# Substitutions in a nanobody against an HxlR-type protein

The target is an HTH hxlR-type domain-containing protein from Actinomycetes.

Target sequence: MKEPLAADMFAGCAHVTPPIRIGDKWTAKIIRCLEAGPRRFSELRVPLIGVTPKVLTETLRAMERDGLVTRTVHAEIPLRVEYELTALGRTLLEPMAACCAWTAAHLPDLLAARDLYEGAADQ

Starting nanobody, numbered sequentially along its chain: QVQLQESGGGLVQAGGSLRLSCAASGNTDSIIIMGWYRQAPGKERELVASILNTGTTYYADSVKGRFTISRDNAKNTVYLQMNSLKPEDTAVYYCAAQATEDPEYAYYDDALKIYWGQGTQVTVSS

A model of the two together, with the target as the first chain:
């Protein structure tokens, strides 16, 4: 017999909203892009197919606000701006890798289930 | 659009001093960095000194301790104080600036326009 769920089972996880937006389309990819060290804005755009400069800028600003990256501006002309993971930002590499591994292993099953559901709902 | 106008060049004896000025006009609120390049005959332009809108400065090794860059934000003017001048400092000095159309989104380096002044001659005689 399974036990009833405790009313306080989430007391240790009191936050209603996650403190960061891990599910954002670009944040996880940016963290992975920065694993090997600092990158310029233009370098980040290479693997981030379809990101607009506005969206990338807004995402990087949010990550800087959350303490995940630091932005270094080198006083050169042309200006050189580099982004680098903080120690906090680097703690997200392992969770992101786990999410990627789950997706690689299970995405076909998830898509098959969606197809079945959508087919049944249309009927 | 940004326009840059240099002044203050001229002929000076070795060991002397000059002060270059660069006045910016037009959309000056969009400027994030200003600085000075120089080009001696037969050589490529080299960055001499620069100053960010935050006040952070850069100096080429060849001028550290002798040149000082500063700015007057009210006049949108950048100054290069050049002390202990050497014949090797002889060049055309160009004011340069980079600006963005959207200062709130000035996190990216590949959208920044570079504006150039016409240049001012500095000649240091031995």
């Amino acid at each position: 017999m399974k036990e009833p769920l405790a009313a306080d089972m989430f007391a240790g996880c009191a936050h209603v909203t996650p403190p960061i937006r891990i599910g954002d389309k670009w944040t996880a990819k940016i963290i992975r892009c920065l694993e090997a060290g600092p990158r310029r804005f233009s370098e980040l755009r290479v693997p981030l197919i379809g990101v607009t400069p506005k969206v990338l800028t807004e995402t990087l600003r949010a990550m800087e606000r959350d303490g995940l990256v630091t932005r270094t501006v080198h006083a050169e002309i042309p200006l050189r701006v580099e982004y680098e993971l903080t120690a906090l930002g680097r703690t997200l590499l392992e969770p992101m890798a786990a999410c990627c591994a789950w997706t690689a292993a299970h995405l076909p099953d998830l898509l098959a289930a969606r197809d079945l559901y959508e087919g049944a709902a249309d009927q | 659009q940004v326009q840059l106008q240099e002044s203050g060049g001229g002929l000076v004896q070795a060991g002397g001093s000059l002060r270059l000025s660069c006045a910016a006009s037009g959309n000056t609120d969009s400027i994030i960095i200003m600085g000075w390049y120089r080009q001696a005959p037969g050589k490529e332009r080299e960055l001499v000194a620069s100053i960010l809108n935050t006040g952070t400065t850069y100096y080429a090794d060849s001028v550290k301790g002798r040149f000082t860059i500063s700015r007057d934000n009210a006049k949108n003017t950048v100054y290069l104080q050049m002390n202990s001048l050497k014949p090797e400092d002889t060049a055309v000095y160009y004011c340069a600036a980079q600006a963005t159309e959207d200062p709130e989104y000035a996190y990216y380096d590949d959208a920044l326009k570079i504006y150039w002044g016409q240049g001012t001659q500095v000649t240091v005689s031995s």

All structures and effects described here are computed predictions, plausible but untested by experiment.

1. What does Y107->D in the binder's CDR3 do? Predicted affinity holds about level, and the starting nanobody remains the working design. Tyrosine lies against target T57, R61, R71 and Y83. Aspartate instead forms a salt bridge with R71, hydrogen-bonds to Y83 and touches V81, which may offset the loss of the ring.

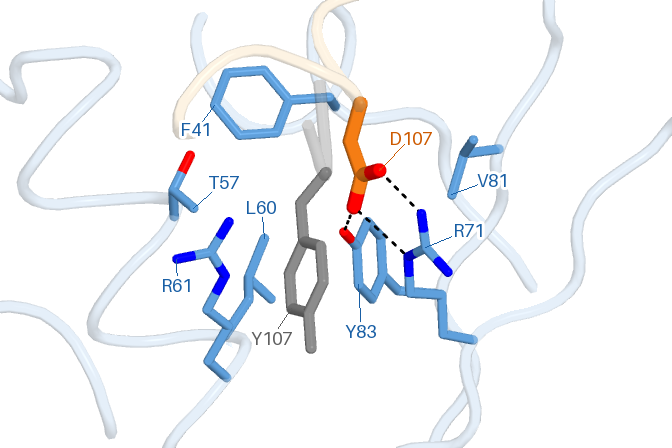
Y107->D, with the old side chain gray, the new one orange and target residues blue, including T57, R61, R71 and Y83. Throughout, dashed lines are the polar contacts of just the one model drawn; only those that persist from model to model count as bonds in the text.

2. How do the CDR3 substitutions E104->N and Y108->D fare together? The mutant is expected to be a stronger binder and becomes the working design. The backbone hydrogen bond from position 104 moves from target R61 to T57, while position 108 keeps target F41 but leaves P53. Binder D109 also gains a hydrogen bond to the backbone of target V81. This mutant alone cannot show which substitution helps.

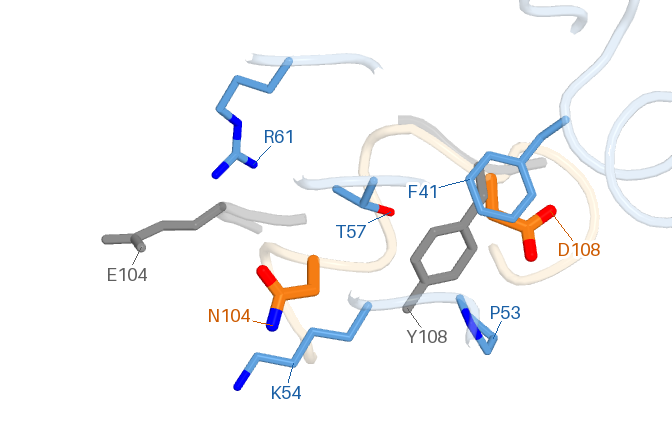
E104->N and Y108->D with target F41, P53, T57 and R61.

3. What follows from Y107->E? Predicted affinity falls. In the working design, Y107 now nestles among target F41, T57, L60, R61, R71 and Y83 and hydrogen-bonds to E64. Glutamate makes salt bridges with both arginines, but these apparently cannot replace the ring's broad fit.

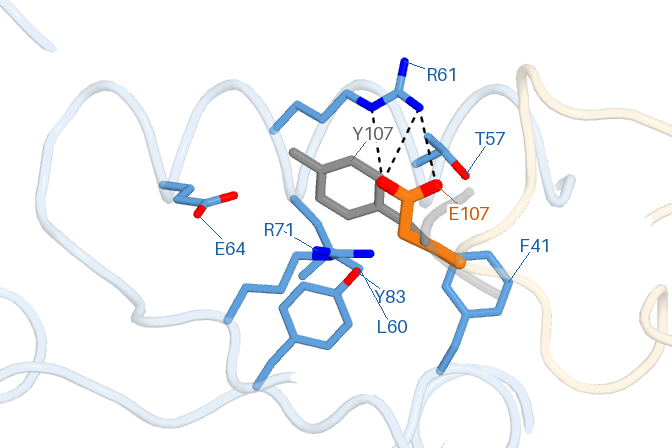
Y107->E with target F41, R61, E64 and R71.

4. Does N104->Y make a difference? Predicted affinity is essentially unchanged, so N104 stays. Tyrosine preserves the backbone hydrogen bond to target T57 and adds packing against K54 and T57, but covering this polar surface seems to bring little.

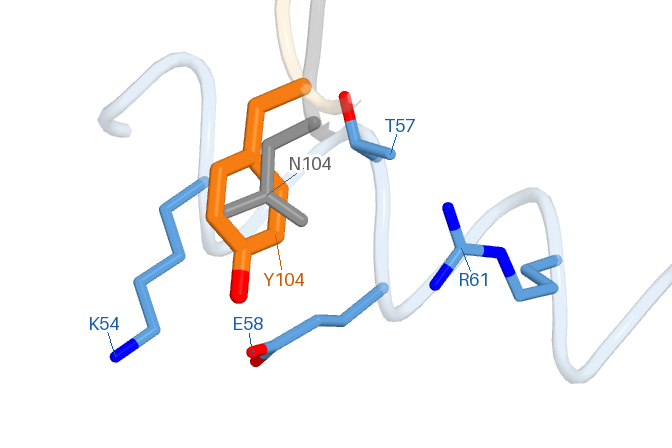
N104->Y with target K54, T57, E58 and R61.

5. What about Y105->L, next along CDR3? Predicted affinity rises, and L105 joins the working design. Tyrosine rests on target P53, whereas leucine has no consistent partner in this mutant. Binder N104 also loses its backbone hydrogen bond to target T57. The contacts do not explain the gain.

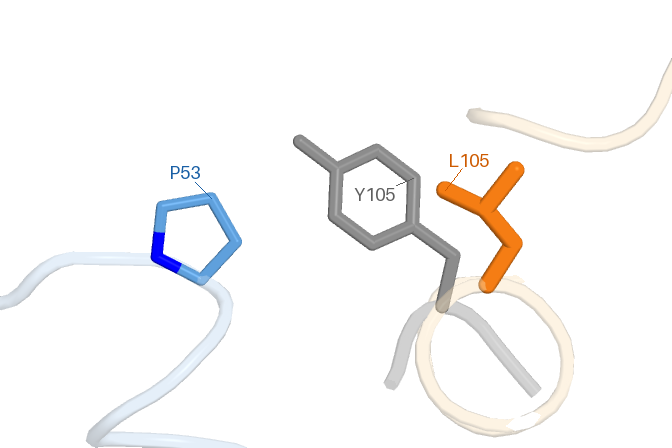
Y105->L beside target P53.

6. How does the binder respond to Y107->L? It is expected to be a much weaker binder. Of the tyrosine's partners on the target, leucine retains only R71, and the hydrogen bonds to E64 and Y83 disappear. A smaller, purely hydrophobic side chain probably cannot span this site or satisfy its polar edge.

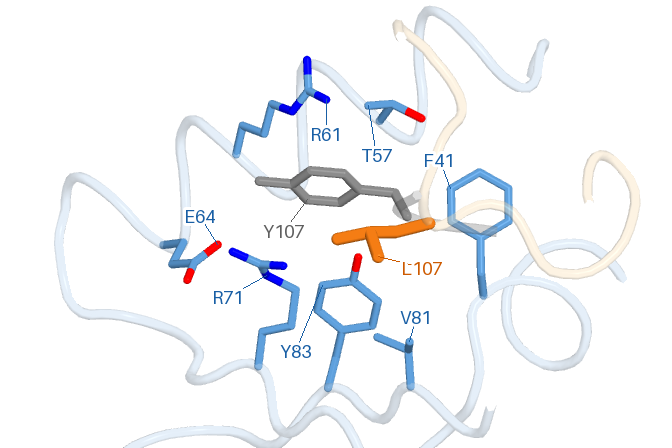
Y107->L with target F41, E64, R71 and Y83.

7. What happens with I33->T in CDR1? Predicted affinity falls. Isoleucine lies along A75, E76, I77 and L79 of a target loop, while threonine reaches only I77 and L79. The smaller, more polar side chain likely covers too little of this largely nonpolar stretch.

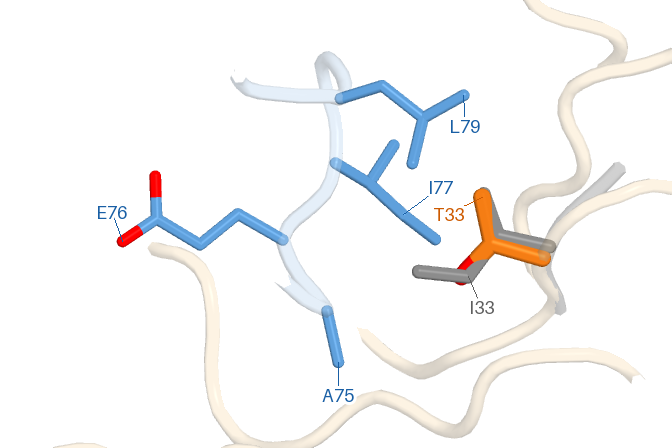
I33->T with target A75, E76, I77 and L79.

8. What comes of pairing A106->I with L112->R in CDR3? The mutant is expected to be a weaker binder. Alanine's backbone hydrogen-bonds to target R71, but isoleucine finds no lasting contact. Arginine packs against target L79, which leucine only grazed, and bonds to its backbone, yet binder I32 and I33 lose touch with L79. Either substitution could be responsible.

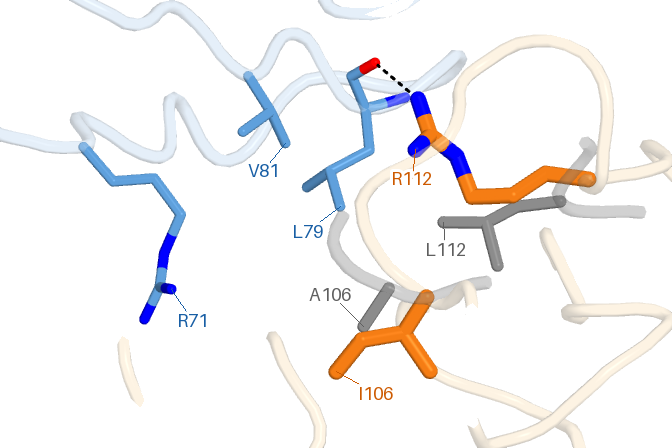
A106->I and L112->R with target R71, L79 and V81.

9. What is the effect of D108->I? Predicted affinity falls. Both side chains touch target F41, but with isoleucine, binder N104 no longer packs against target T57, and binder A106 loses its backbone bond to target R71. A hydrophobic residue might seem a natural partner for phenylalanine, yet aspartate may better support the surrounding CDR3.

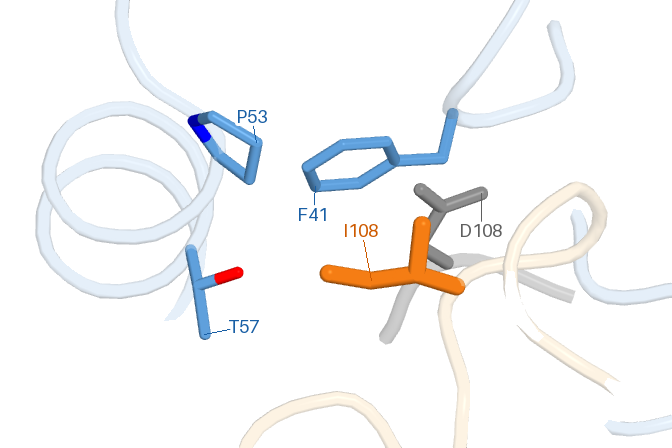
D108->I with target F41, P53 and T57.

10. How do Q98->V and Y107->T, both in CDR3, perform together? Predicted affinity falls steeply. Q98 had pressed against target P78 and L79 and hydrogen-bonded to the L79 backbone, while Y107 filled the site around target R61, R71 and Y83. The mutant cannot be placed reliably on the target, so its contacts are unknown. Losing both anchors is a plausible cause, though their shares cannot be separated.

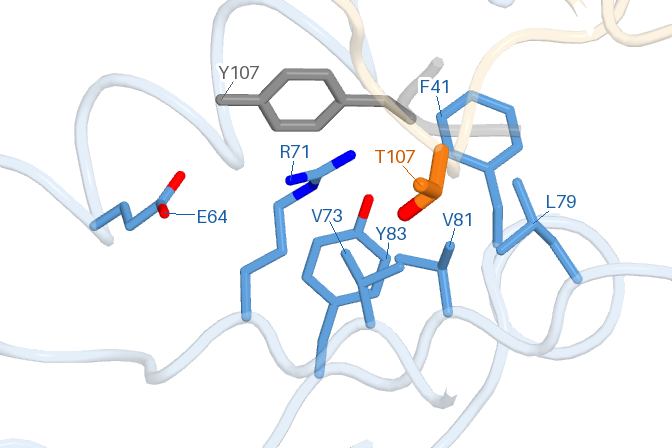
Y107->T, with the mutant overlaid on the earlier design's pose, near target F41, E64, R71 and Y83.

11. What does D108->N change? The mutant is expected to be a far weaker binder. Asparagine still meets target F41, but binder N104 and A106 lose the same contacts as with isoleucine. Because asparagine is close to aspartate in size and shape, the result points to a role for the negative charge.

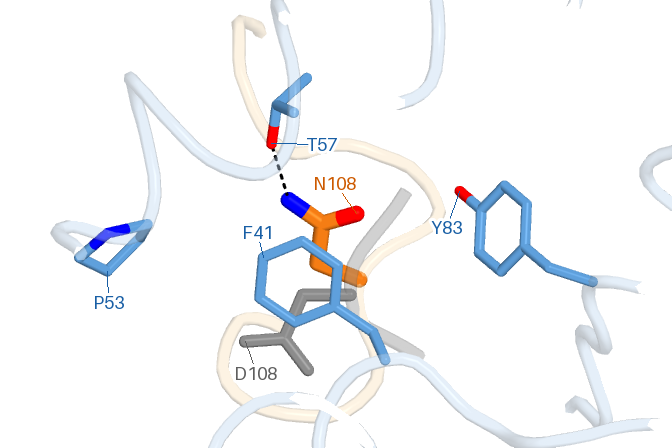
D108->N with target F41, P53, T57 and Y83.

12. What if D108->Y restores the starting residue? Predicted affinity falls sharply. Contact with target F41 persists, but the neighbouring binder residue Y107 loses target T57 and L60, perhaps displaced by the added bulk. This reversal isolates position 108 and suggests that aspartate contributed to the gain in mutant 2.

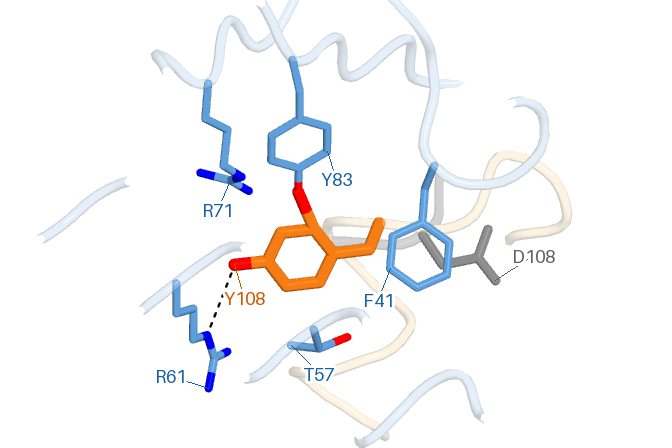
D108->Y with target F41, T57, R61 and Y83.

13. How does Y107->E fare with L105 now in place? Predicted affinity falls by a wide margin. Glutamate again pairs with target R61 and R71, and it hydrogen-bonds to Y83, but it misses the tyrosine's contacts with L60 and E64. Since aspartate was tolerated here in the starting nanobody, the value of tyrosine seems to depend on the rest of CDR3.

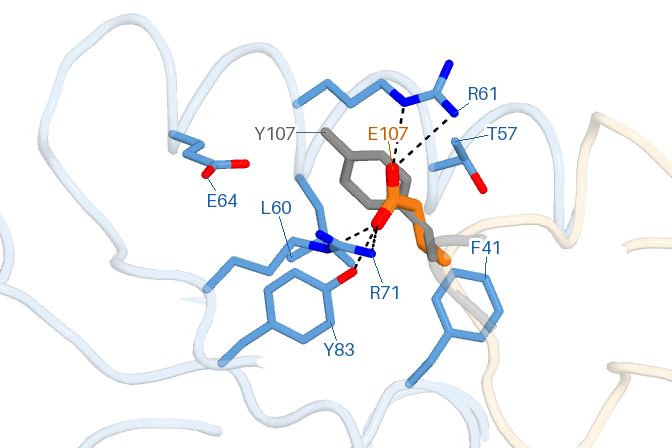
Y107->E with target L60, R61, E64, R71 and Y83.

14. Where does L112->Y lead? The mutant is expected to be a stronger binder and becomes the working design. Leucine only brushes target L79, whereas tyrosine packs against it, probably thanks to the ring's longer reach and broad face. On the same target loop, I77 gains contact with binder L47 and H74 with binder L52, although binder S50 no longer touches I77.

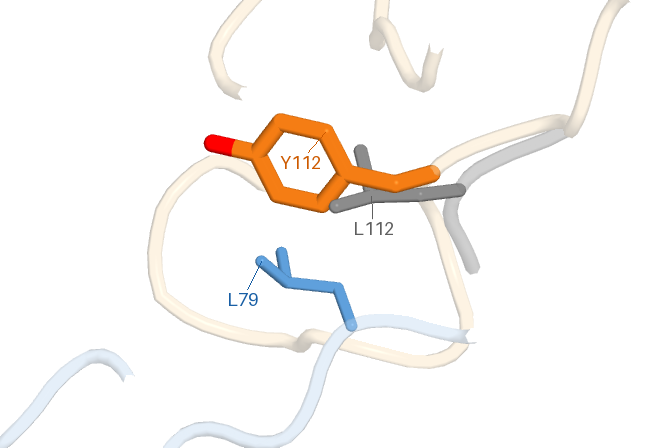
L112->Y beside target L79.

15. And Y112->V at the same position? Predicted affinity falls a long way, so Y112 stays. Valine loses target L79 and only skims P78, and the contacts just gained by binder L47 and L52 vanish. This supports the idea that the position needs reach as well as a nonpolar surface.

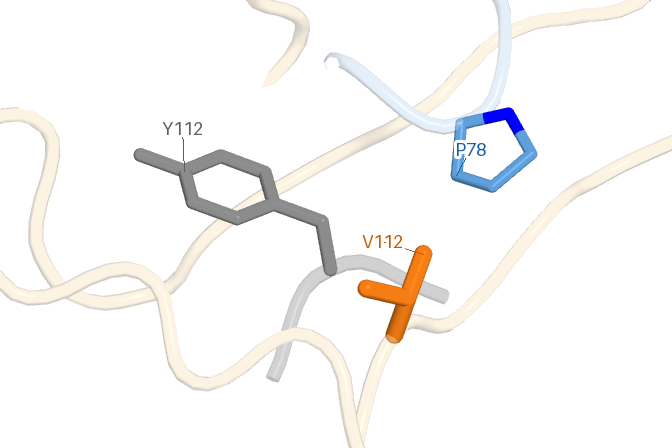
Y112->V near target P78, with the old binder overlaid on the new pose.

16. Does D109->E in CDR3 alter anything? Predicted affinity hardly moves, and D109 is retained. Both acids form a salt bridge with target R40 and a hydrogen bond to the V81 backbone. Glutamate gives up packing against target L79 and R80, so the preserved polar contacts may matter more.

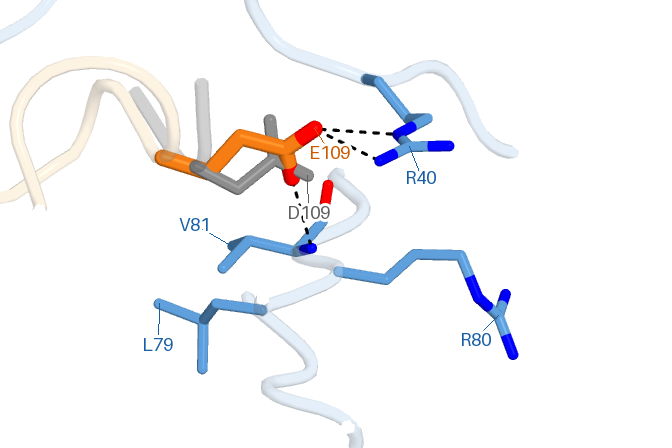
D109->E with target R40, L79, R80 and V81.

17. What results from D108->Q? The mutant is expected to be a much weaker binder. Glutamine touches target F41 as aspartate does, while binder N104 shifts from target K54 and T57 to R61. These changes do not clearly account for so large a drop, but it again accompanies loss of the charge.

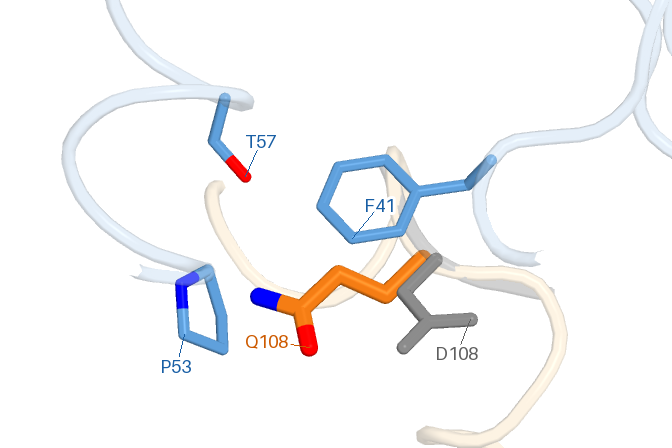
D108->Q with target F41, P53 and T57.

18. What does T56->K do in CDR2? Predicted affinity stays about the same, and T56 is kept. Threonine makes only glancing contact with target A75, and lysine merely brushes V73 and A75. The position seems too peripheral for the added length and charge to count.

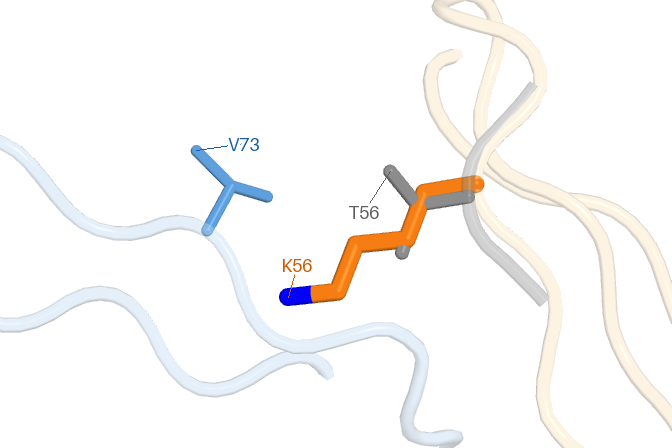
T56->K beside target V73.

The best design overall is mutant 14, which carries E104->N, Y105->L, Y108->D and L112->Y. It is expected to be a much stronger binder than the starting nanobody, and its interface is modelled with confidence.

Final sequence: QVQLQESGGGLVQAGGSLRLSCAASGNTDSIIIMGWYRQAPGKERELVASILNTGTTYYADSVKGRFTISRDNAKNTVYLQMNSLKPEDTAVYYCAAQATEDPNLAYDDDAYKIYWGQGTQVTVSS

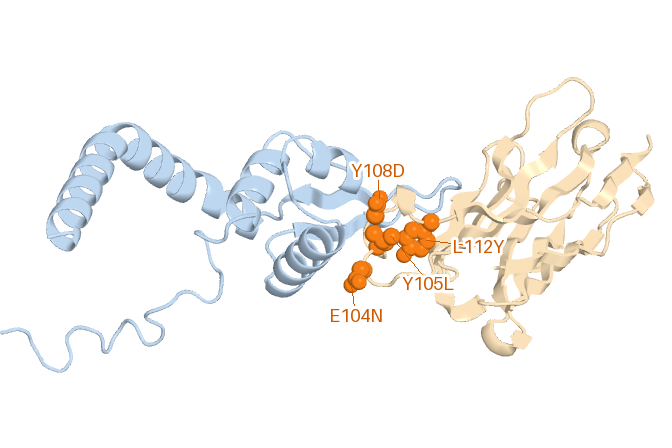
The final complex, with the target pale blue, the binder pale orange and the side chains that differ from the start as orange spheres.

What, then, does this target want from a binder? The predictions favor tyrosine at binder position 107, packed among target F41, T57, L60, R61, R71 and Y83 and hydrogen-bonded to E64. Next to it they favor aspartate at 108, possibly because its charge suits the nearby target arginines, although it forms no salt bridge in the final design. Either acid serves at 109, facing target R40. Leucine is preferred to tyrosine at 105 for reasons that remain unclear, while 104 accepts asparagine or tyrosine and 56 accepts threonine or lysine.

They also favor close coverage of the target loop from H74 to L79, with isoleucine at binder position 33 and a large aromatic residue, tyrosine, at 112. Binder Y37, S50 and Q98 hydrogen-bond to that loop's backbone, though none was changed on its own. With the rest of this interface in place, the predictions argue against smaller side chains at 33 or 112, uncharged residues at 108, and trading Y107 for leucine or glutamate, even when the trade creates new salt bridges.